An exposed β-strand poses a double problem for a binder: its backbone amides and carbonyls need hydrogen-bonding partners, while the polar and hydrophobic side chains around it need matching surfaces. The site considered here, on a bacterial PAC domain-containing protein, combines such a strand with neighbouring helix and loop residues. The binder is a nanobody (VHH). All structures and binding effects are computational estimates that await testing at the bench.

Target sequence: MKEKLLERFIPLVDFFAAIAGPHCEVVLHDVTNVESSIIAIRNGHISGRKVGGPLTDLGLKFLKEKLYQTQDAMVNYPARTKDGKPLRSSTFFIKDDHGELVGMLCVNVDLSTALQARKFIDDFIMNIDTDKKAQKTNLKDEFLEITNPSLEDLMSSLIEETIKQFNVPPERLSQEEKIEIVQKLNDKGFFLLKGAVTEVAKYLKTSESTIYRYLNNYKRRDEK

Starting nanobody: EVQLLESGGGEVQPGGSLRLSCAASGSTFSLYLMSWYRQAPGKQREWVSTIGKNGATNYAESVKGRFTISRDNAKNTLYLQMSSLRAEDTAVYYCARPFYPGIVTPDTPFYWGQGTLVTVKP

Predicted complex (target, then binder):
């Protein structure tokens, strides 16, 4: 039944890609299999993604926080590819008759060429005044989403981003810091992925049972 | 031509309660998700809560369990029931409606009210 609903959206992937052109990646996700959610894609060369690729970090957050319950879409948010291409991204939530999330239709506009053109114009107009242009850094440091092409890349990106917040090399993490890392990953929806416990256990050099213990003792609904 | 008018702000002791209201103009209120935002002095405006057209709700982690968003579509009114108020909740509270009925954009303009000040005495 859910597959029949998503089948109706497959032609929209082609439709939007045809309208928007080759700089626009269009993706249809089946959220019932977050490890291999991409069931249709056009212009996947932009992110390096293919049918069978996983959900994104933001997509996991949407599932965890259930943002689809209050809204039909989020549009024009900043995203990037694994290799750093800036995207303007949008997600439409596909819900069944009961309001349960079944899929996501995503549109990702590659901004690389537009930004290069703007840079050319700015450089041409400014001549040698580099001080004004040099002051406009960090605009793209706050991406909401990274479009990782593989499950391995998605998992490593989430773990590395989370560990970065501690500003300490991974080998110097304390037990309290490891517990907090596991909690932060849970808040990001990381443990919705099959194999997540195994992967983070390897990275933190501990057992799966330890990771389960960190997760179970710190469930937020039990602390209220 | 959407007009949003907040009311119900005021001074309250820590642990106290307030109920904010937002009156919306126009006949299309029921089609739109509605949100509350707040801005403390010297800080950026932050999201507080959203209610969908069908009554589903979502909350910022900082207010979850203490604030309740609701709506009355017959009266074109959005509400925020605030309880267990803390000094950190001191801010101007804004009612917001998106440009498109069910679509959120992180940095795009919403229609905003003028705001109502909530002060929680330290």

Numbering is sequential along each chain and follows no antibody scheme. In the starting model, CDR3 residues Gly102 and Val104 pair with the target backbone across Asp72, Ala73 and Val75, and Pro106 rests against target Met74, Tyr77 and Leu144. CDR1 meets target Gln71, while CDR2 reaches Glu65, Gln69 and Thr70. Each candidate carries nanobody mutations made in the reference, the best design so far, and is compared with it.

## Candidate 1

Mutating leucine 33 to arginine, glycine 52 to arginine and threonine 105 to valine leaves this candidate far behind in the prediction. In the reference, Leu33 contacts target Gln71, Gly52 grazes Thr70, and Thr105 lies against Val75. The mutant has no reliable binding geometry. Two long cationic side chains may crowd the interface, although no mutation can be blamed individually.

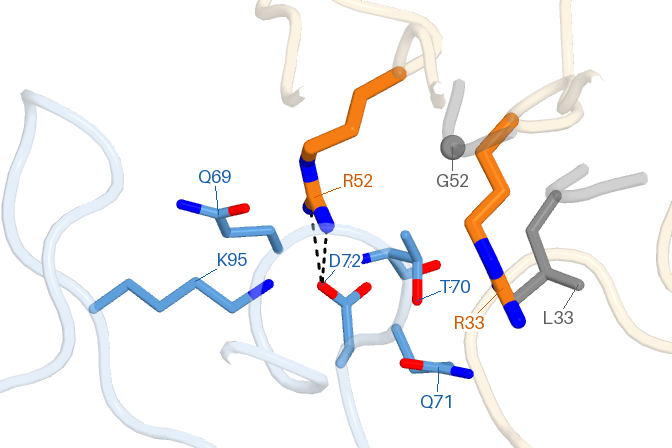
Glycine 52 to arginine and leucine 33 to arginine, with old side chains gray, new ones orange, and target Gln69, Thr70, Gln71, Asp72 and Lys95 blue. Throughout, dashed lines are the polar contacts of just the one model drawn; a bond that most other predictions lack is treated as absent in the text.

## Candidate 2

With threonine 57 to glutamate and threonine 105 to methionine, the score is essentially unchanged. Position 57 in CDR2 only brushes target Thr70 in either form, and methionine takes over threonine's contact with target Val75. Neither finds a new partner, and the reference stands.

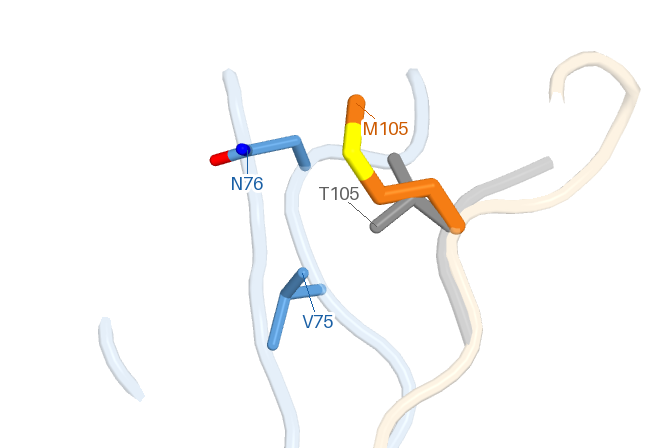
Threonine 105 to methionine, with target Val75 and Asn76.

## Candidate 3

The combination of glycine 52 to lysine and glycine 102 to tyrosine is markedly inferior by the score. Gly52 lies near target Thr70, and Gly102 forms backbone hydrogen bonds with target Asp72 and Ala73. Replacing glycine adds bulk and restricts backbone angles, either of which could matter, but the mutant complex is too uncertain to interpret.

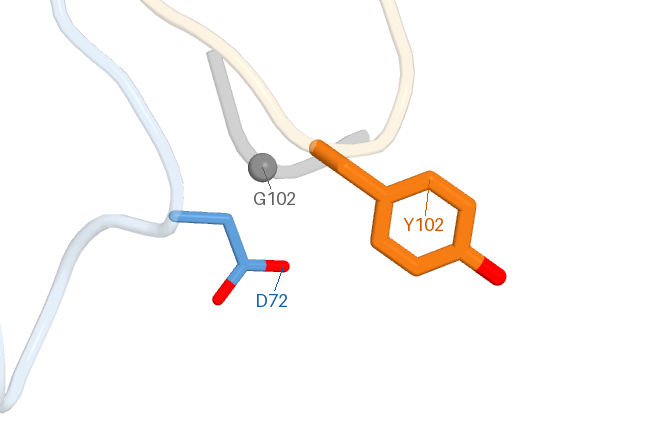
Glycine 102 to tyrosine, with target Asp72.

## Candidate 4

A candidate bearing glycine 52 to histidine and proline 106 to valine comes out behind. The nanobody docks differently: His52 skims target Lys95, and Val106 makes a backbone hydrogen bond to target Gln71 in place of proline's packing on Met74, Tyr77 and Leu144. Leaving that hydrophobic patch is a plausible cost, whichever mutation drives the move.

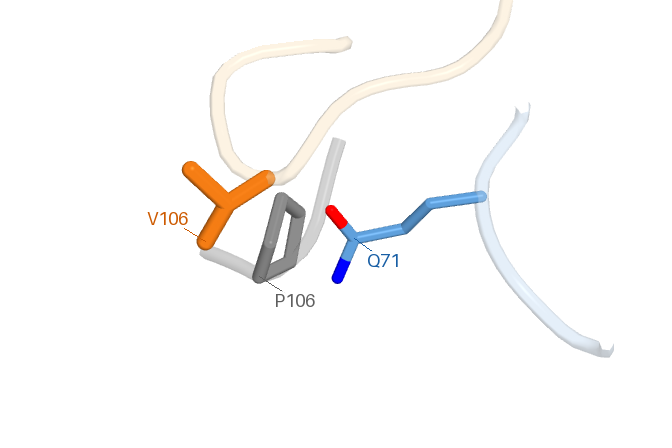
Proline 106 to valine near target Gln71, with the old binder superimposed on the new pose.

## Candidate 5

Alanine 56 to phenylalanine, isoleucine 103 to valine and threonine 105 to tyrosine together put the design far behind. In the reference, Ala56 meets target Gln69, Ile103 covers Ala73 and Val75, and Thr105 also touches Val75. No dependable arrangement emerges for the mutant, so the effect of added aromatic bulk cannot be separated from that of shortening residue 103.

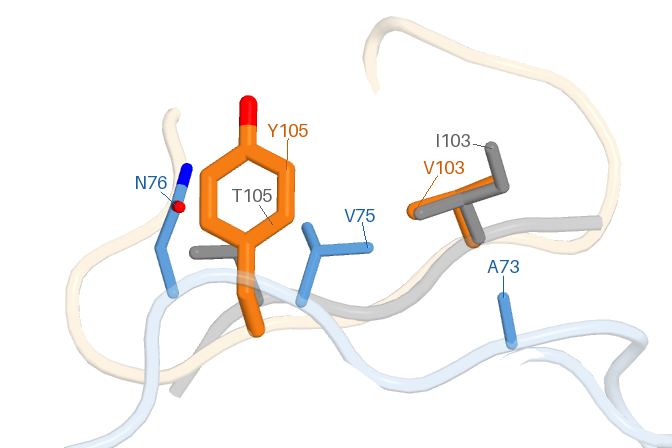
Isoleucine 103 to valine and threonine 105 to tyrosine, with target Ala73, Val75 and Asn76.

## Candidate 6

Changing leucine 33 to glutamine and asparagine 58 to glutamate leaves the candidate about level with the reference. Gln33 keeps the packing on target Gln71 and adds a hydrogen bond to it. Glu58 exchanges a bond to the target Glu65 backbone for bonding and packing with Thr70. Elsewhere, binder Lys53 forms a salt bridge with target Asp72 and Val104 reaches target Met74, while Ile103 leaves target Ala73. The new interactions may only repay the losses and the cost of desolvating polar groups. Neither mutation is kept.

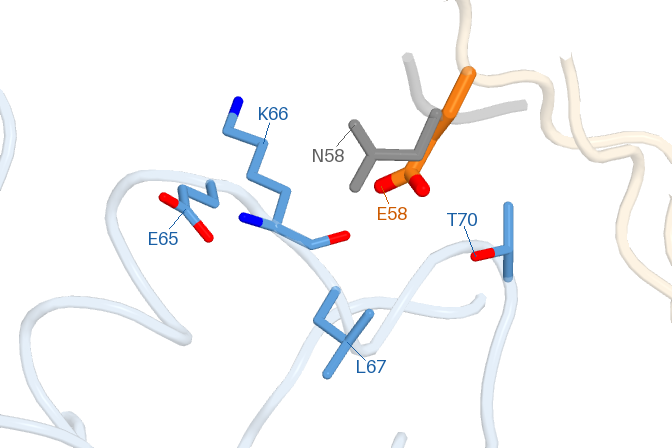
Asparagine 58 to glutamate, with target Glu65, Lys66, Leu67 and Thr70.

## Candidate 7

Threonine 57 to serine, asparagine 58 to lysine and glycine 102 to histidine give a far inferior score. The reference uses Asn58 to bond to the target Glu65 backbone and Gly102 to pair with Asp72 and Ala73. Both attachments may be disturbed, but the nanobody cannot be placed reliably enough to tell.

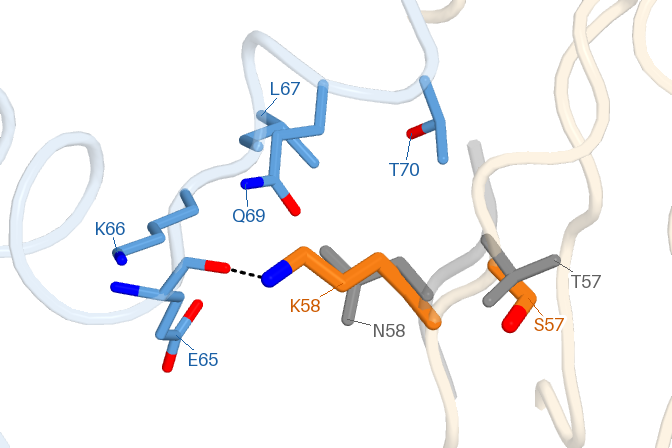
Asparagine 58 to lysine and threonine 57 to serine, with target Glu65, Lys66, Leu67, Gln69 and Thr70.

## Candidate 8

With alanine 56 to asparagine and glycine 102 to glutamate, the design falls far behind in the prediction. Ala56 originally rests on target Gln69, and Gly102 bonds to the backbone at target Asp72. A carboxylate at 102 could repel that aspartate, though this remains an inference without a credible model of the mutant complex.

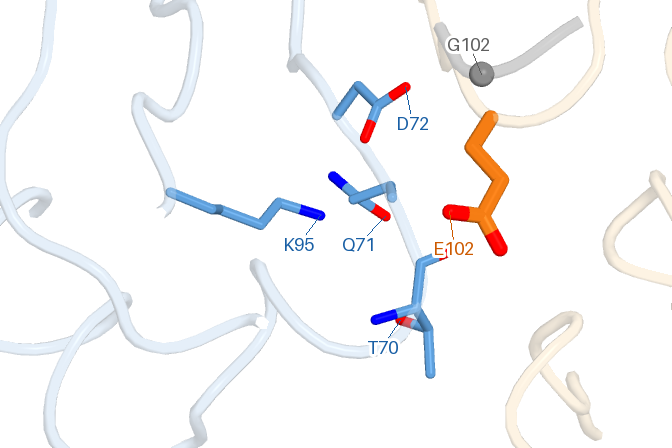
Glycine 102 to glutamate, with target Thr70, Gln71, Asp72 and Lys95.

## Candidate 9

Glycine 102 to arginine with proline 106 to serine roughly ties the reference and is not carried forward. Arg102 loses the backbone bond to target Ala73 but retains that to Asp72, adding packing and a salt bridge there. Glycine is therefore not indispensable at 102. Ser106 gives up the hydrophobic patch but, having the amide hydrogen that proline lacks, can pair with the target Val75 backbone. It also bonds to the backbone of target Asn76, a residue that binder Asp107 now engages. Polar gains appear to balance lost packing.

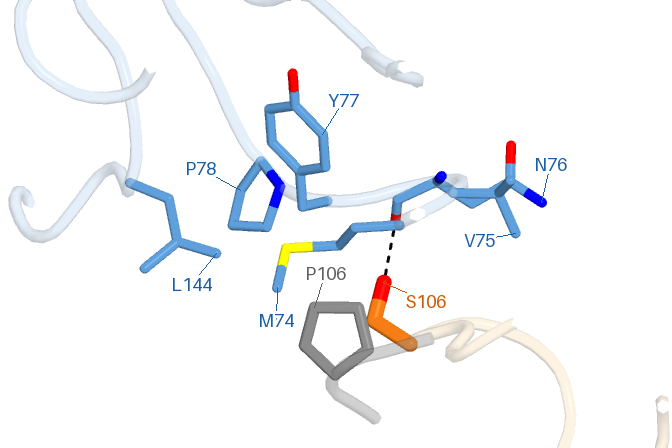
Proline 106 to serine, with target Met74, Val75, Asn76, Tyr77, Pro78 and Leu144.

## Candidate 10

Carrying threonine 28 to aspartate, valine 104 to asparagine and proline 106 to phenylalanine, this candidate comes out ahead and becomes the reference. Phe106 pairs with the target Val75 backbone and packs against Tyr77, Pro78 and Leu144, though no longer Met74. Asn104 preserves valine's backbone pairing and packing while adding a hydrogen bond to target Gln71. Binder Asn58 gains contact with target Leu67 and Thr70, including a hydrogen bond to the latter, and Ile103 loses target Ala73. Position 28 in CDR1 has no persistent contact in either form.

Extending the strand pairing while still covering the hydrophobic patch is a plausible explanation, but the mutations are not tested separately.

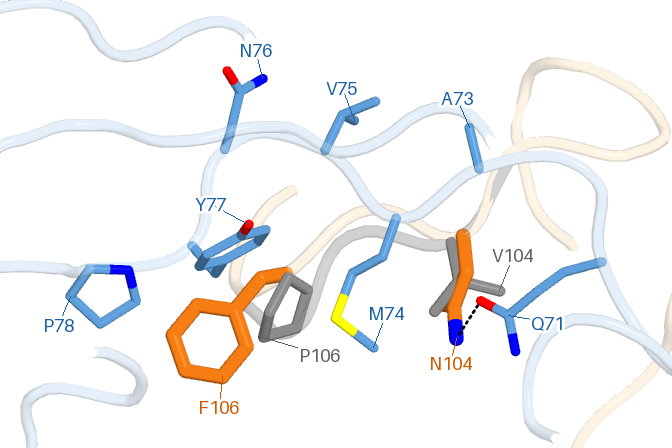
Proline 106 to phenylalanine and valine 104 to asparagine, with target Gln71 and Ala73 through Pro78.

## Candidate 11

Adding threonine 105 to phenylalanine and threonine 108 to glycine yields a superior score, and both mutations enter the reference. Phe105 lies on target Val75 as threonine did, and binder Ile103 regains target Ala73. Residue 108 has no stable target contact before or after. The ring may cover the valine more fully, or glycine may ease the conformation of CDR3.

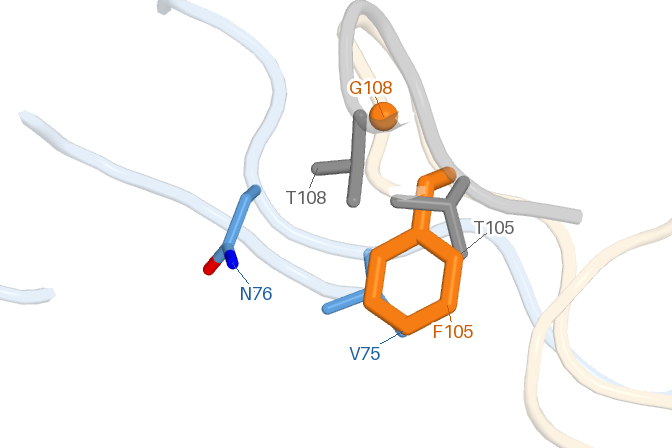
Threonine 105 to phenylalanine and threonine 108 to glycine, with target Val75 and Asn76.

## Candidate 12

Leucine 33 to phenylalanine, asparagine 104 to valine and phenylalanine 106 to glycine send the candidate far behind. Phe33 still contacts target Gln71, while Val104 loses the hydrogen bond to it and picks up Met74. Gly106 keeps the backbone bond to target Val75 but has no side chain for Tyr77, Pro78 and Leu144. In CDR2, Asn58 shifts from target Leu67 and Thr70 to the Lys66 backbone, and Thr50 settles against target Thr70. Because the strand pairing survives, backbone bonds alone seem insufficient to sustain the predicted binding strength.

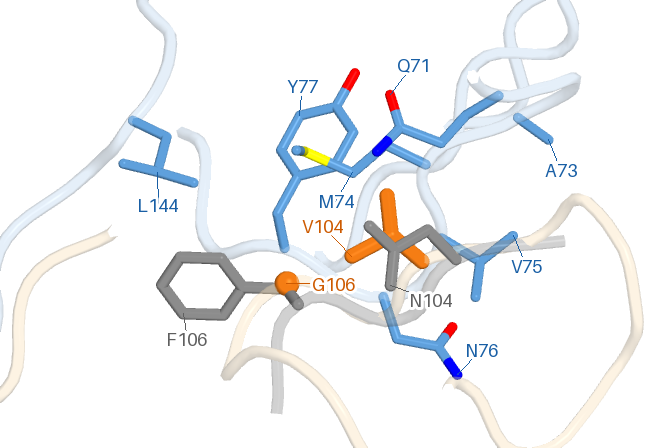
Asparagine 104 to valine and phenylalanine 106 to glycine, with target Gln71, Ala73 through Tyr77, and Leu144.

## Candidate 13

Threonine 50 to valine and phenylalanine 110 to tyrosine make no appreciable difference, so the reference is retained. Val50 turns a glancing contact with target Thr70 into packing, but binder Asn58 loses its interactions with Thr70 and the target Glu65 backbone. Binder Asp107 gains a backbone hydrogen bond to target Asn76, and position 110 remains without a steady partner. The gains and losses seem to cancel.

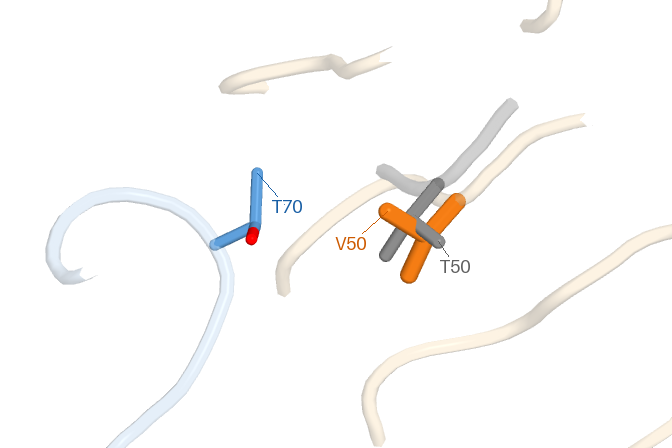
Threonine 50 to valine, with target Thr70.

## Candidate 14

The pairing of threonine 50 to tyrosine with phenylalanine 106 to aspartate is far inferior by the score. No trustworthy complex is predicted. Aspartate would place a charge where phenylalanine covers target Tyr77, Pro78 and Leu144, and tyrosine may be too large where threonine just reaches target Thr70. Either could be responsible.

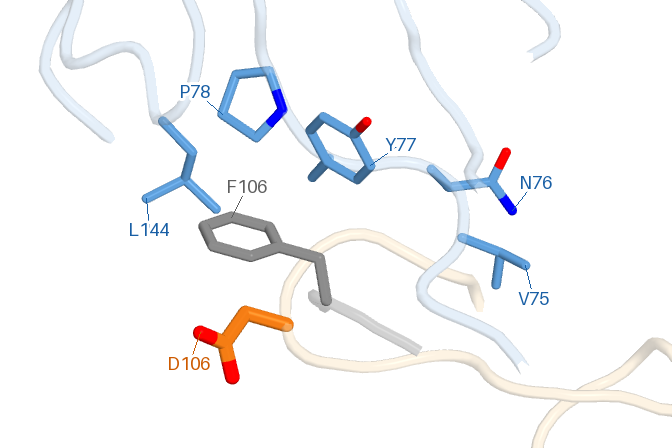
Phenylalanine 106 to aspartate, with target Val75, Asn76, Tyr77, Pro78 and Leu144.

## Candidate 15

After mutation of alanine 56 to aspartate and isoleucine 103 to glutamate, the design comes out far behind. Its placement is unresolved. Both mutations put carboxylates at packing positions, 56 against target Gln69 and 103 against Ala73 and Val75. Burying charge is probably costly here, and nearby target Asp72 may add repulsion.

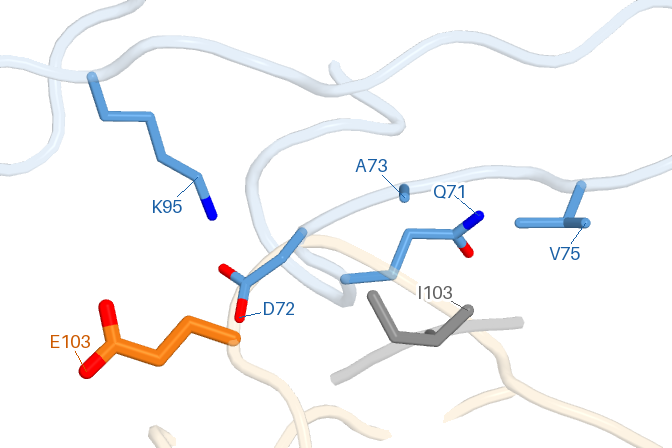
Isoleucine 103 to glutamate, with the variant superimposed on the earlier design's pose beside target Gln71, Asp72, Ala73, Val75 and Lys95.

## Candidate 16

Phenylalanine 99 to tyrosine and proline 109 to lysine bring the candidate out ahead in the prediction, and both are kept. Neither original CDR3 residue contacts the target consistently; Tyr99 still does not, and Lys109 only grazes target Asn76. Binder Asp107, however, now packs against and hydrogen-bonds to Asn76, while Ile103 loses target Ala73. Removing proline may let the loop reposition Asp107, but the mutated residues' own contacts do not explain the gain.

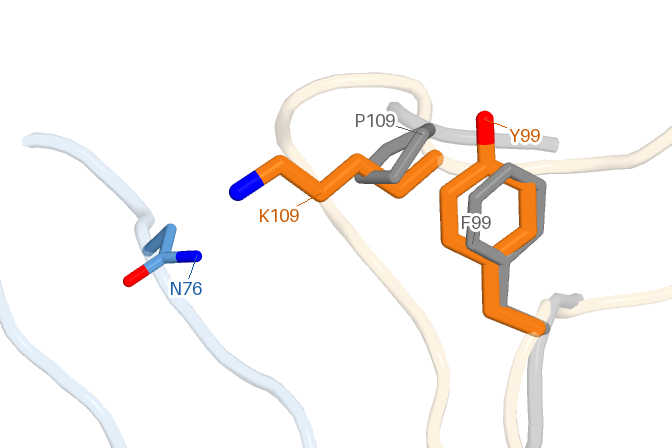
Proline 109 to lysine and phenylalanine 99 to tyrosine, with target Asn76.

## Final design and site preferences

Candidate 16 is the best overall and is far superior to the starting nanobody by the score. It accumulates the mutations of candidates 10, 11 and 16, and its interface is predicted with confidence.

Final nanobody: EVQLLESGGGEVQPGGSLRLSCAASGSDFSLYLMSWYRQAPGKQREWVSTIGKNGATNYAESVKGRFTISRDNAKNTLYLQMSSLRAEDTAVYYCARPYYPGINFFDGKFYWGQGTLVTVKP

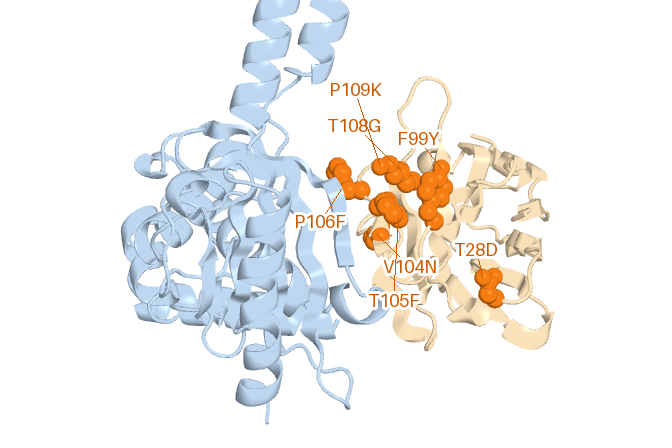
The whole final complex, with the target pale blue, the binder pale orange, and side chains that differ from the start as orange spheres.

The predictions favor a CDR3 that pairs with the target backbone through positions 102, 104 and 106 while covering the adjacent side chains. The preferred combination has glycine at 102, hydrophobic residues at 103 and 105 over target Val75, an amide at 104 for target Gln71, and an aromatic ring at 106 against target Tyr77, Pro78 and Leu144. Binder Asp107 extends the interface to target Asn76. Support comes from Leu33 on target Gln71, a small Ala56 on Gln69, and Asn58 on Leu67 and Thr70.

The predictions disfavor designs that enlarge positions 52 or 56, place acids at 103 or 106, or remove the side chain at 106. At 102, only arginine, which complements target Asp72, appears as a replacement in a candidate that holds level. Because every candidate combines mutations, these positional preferences remain inferences.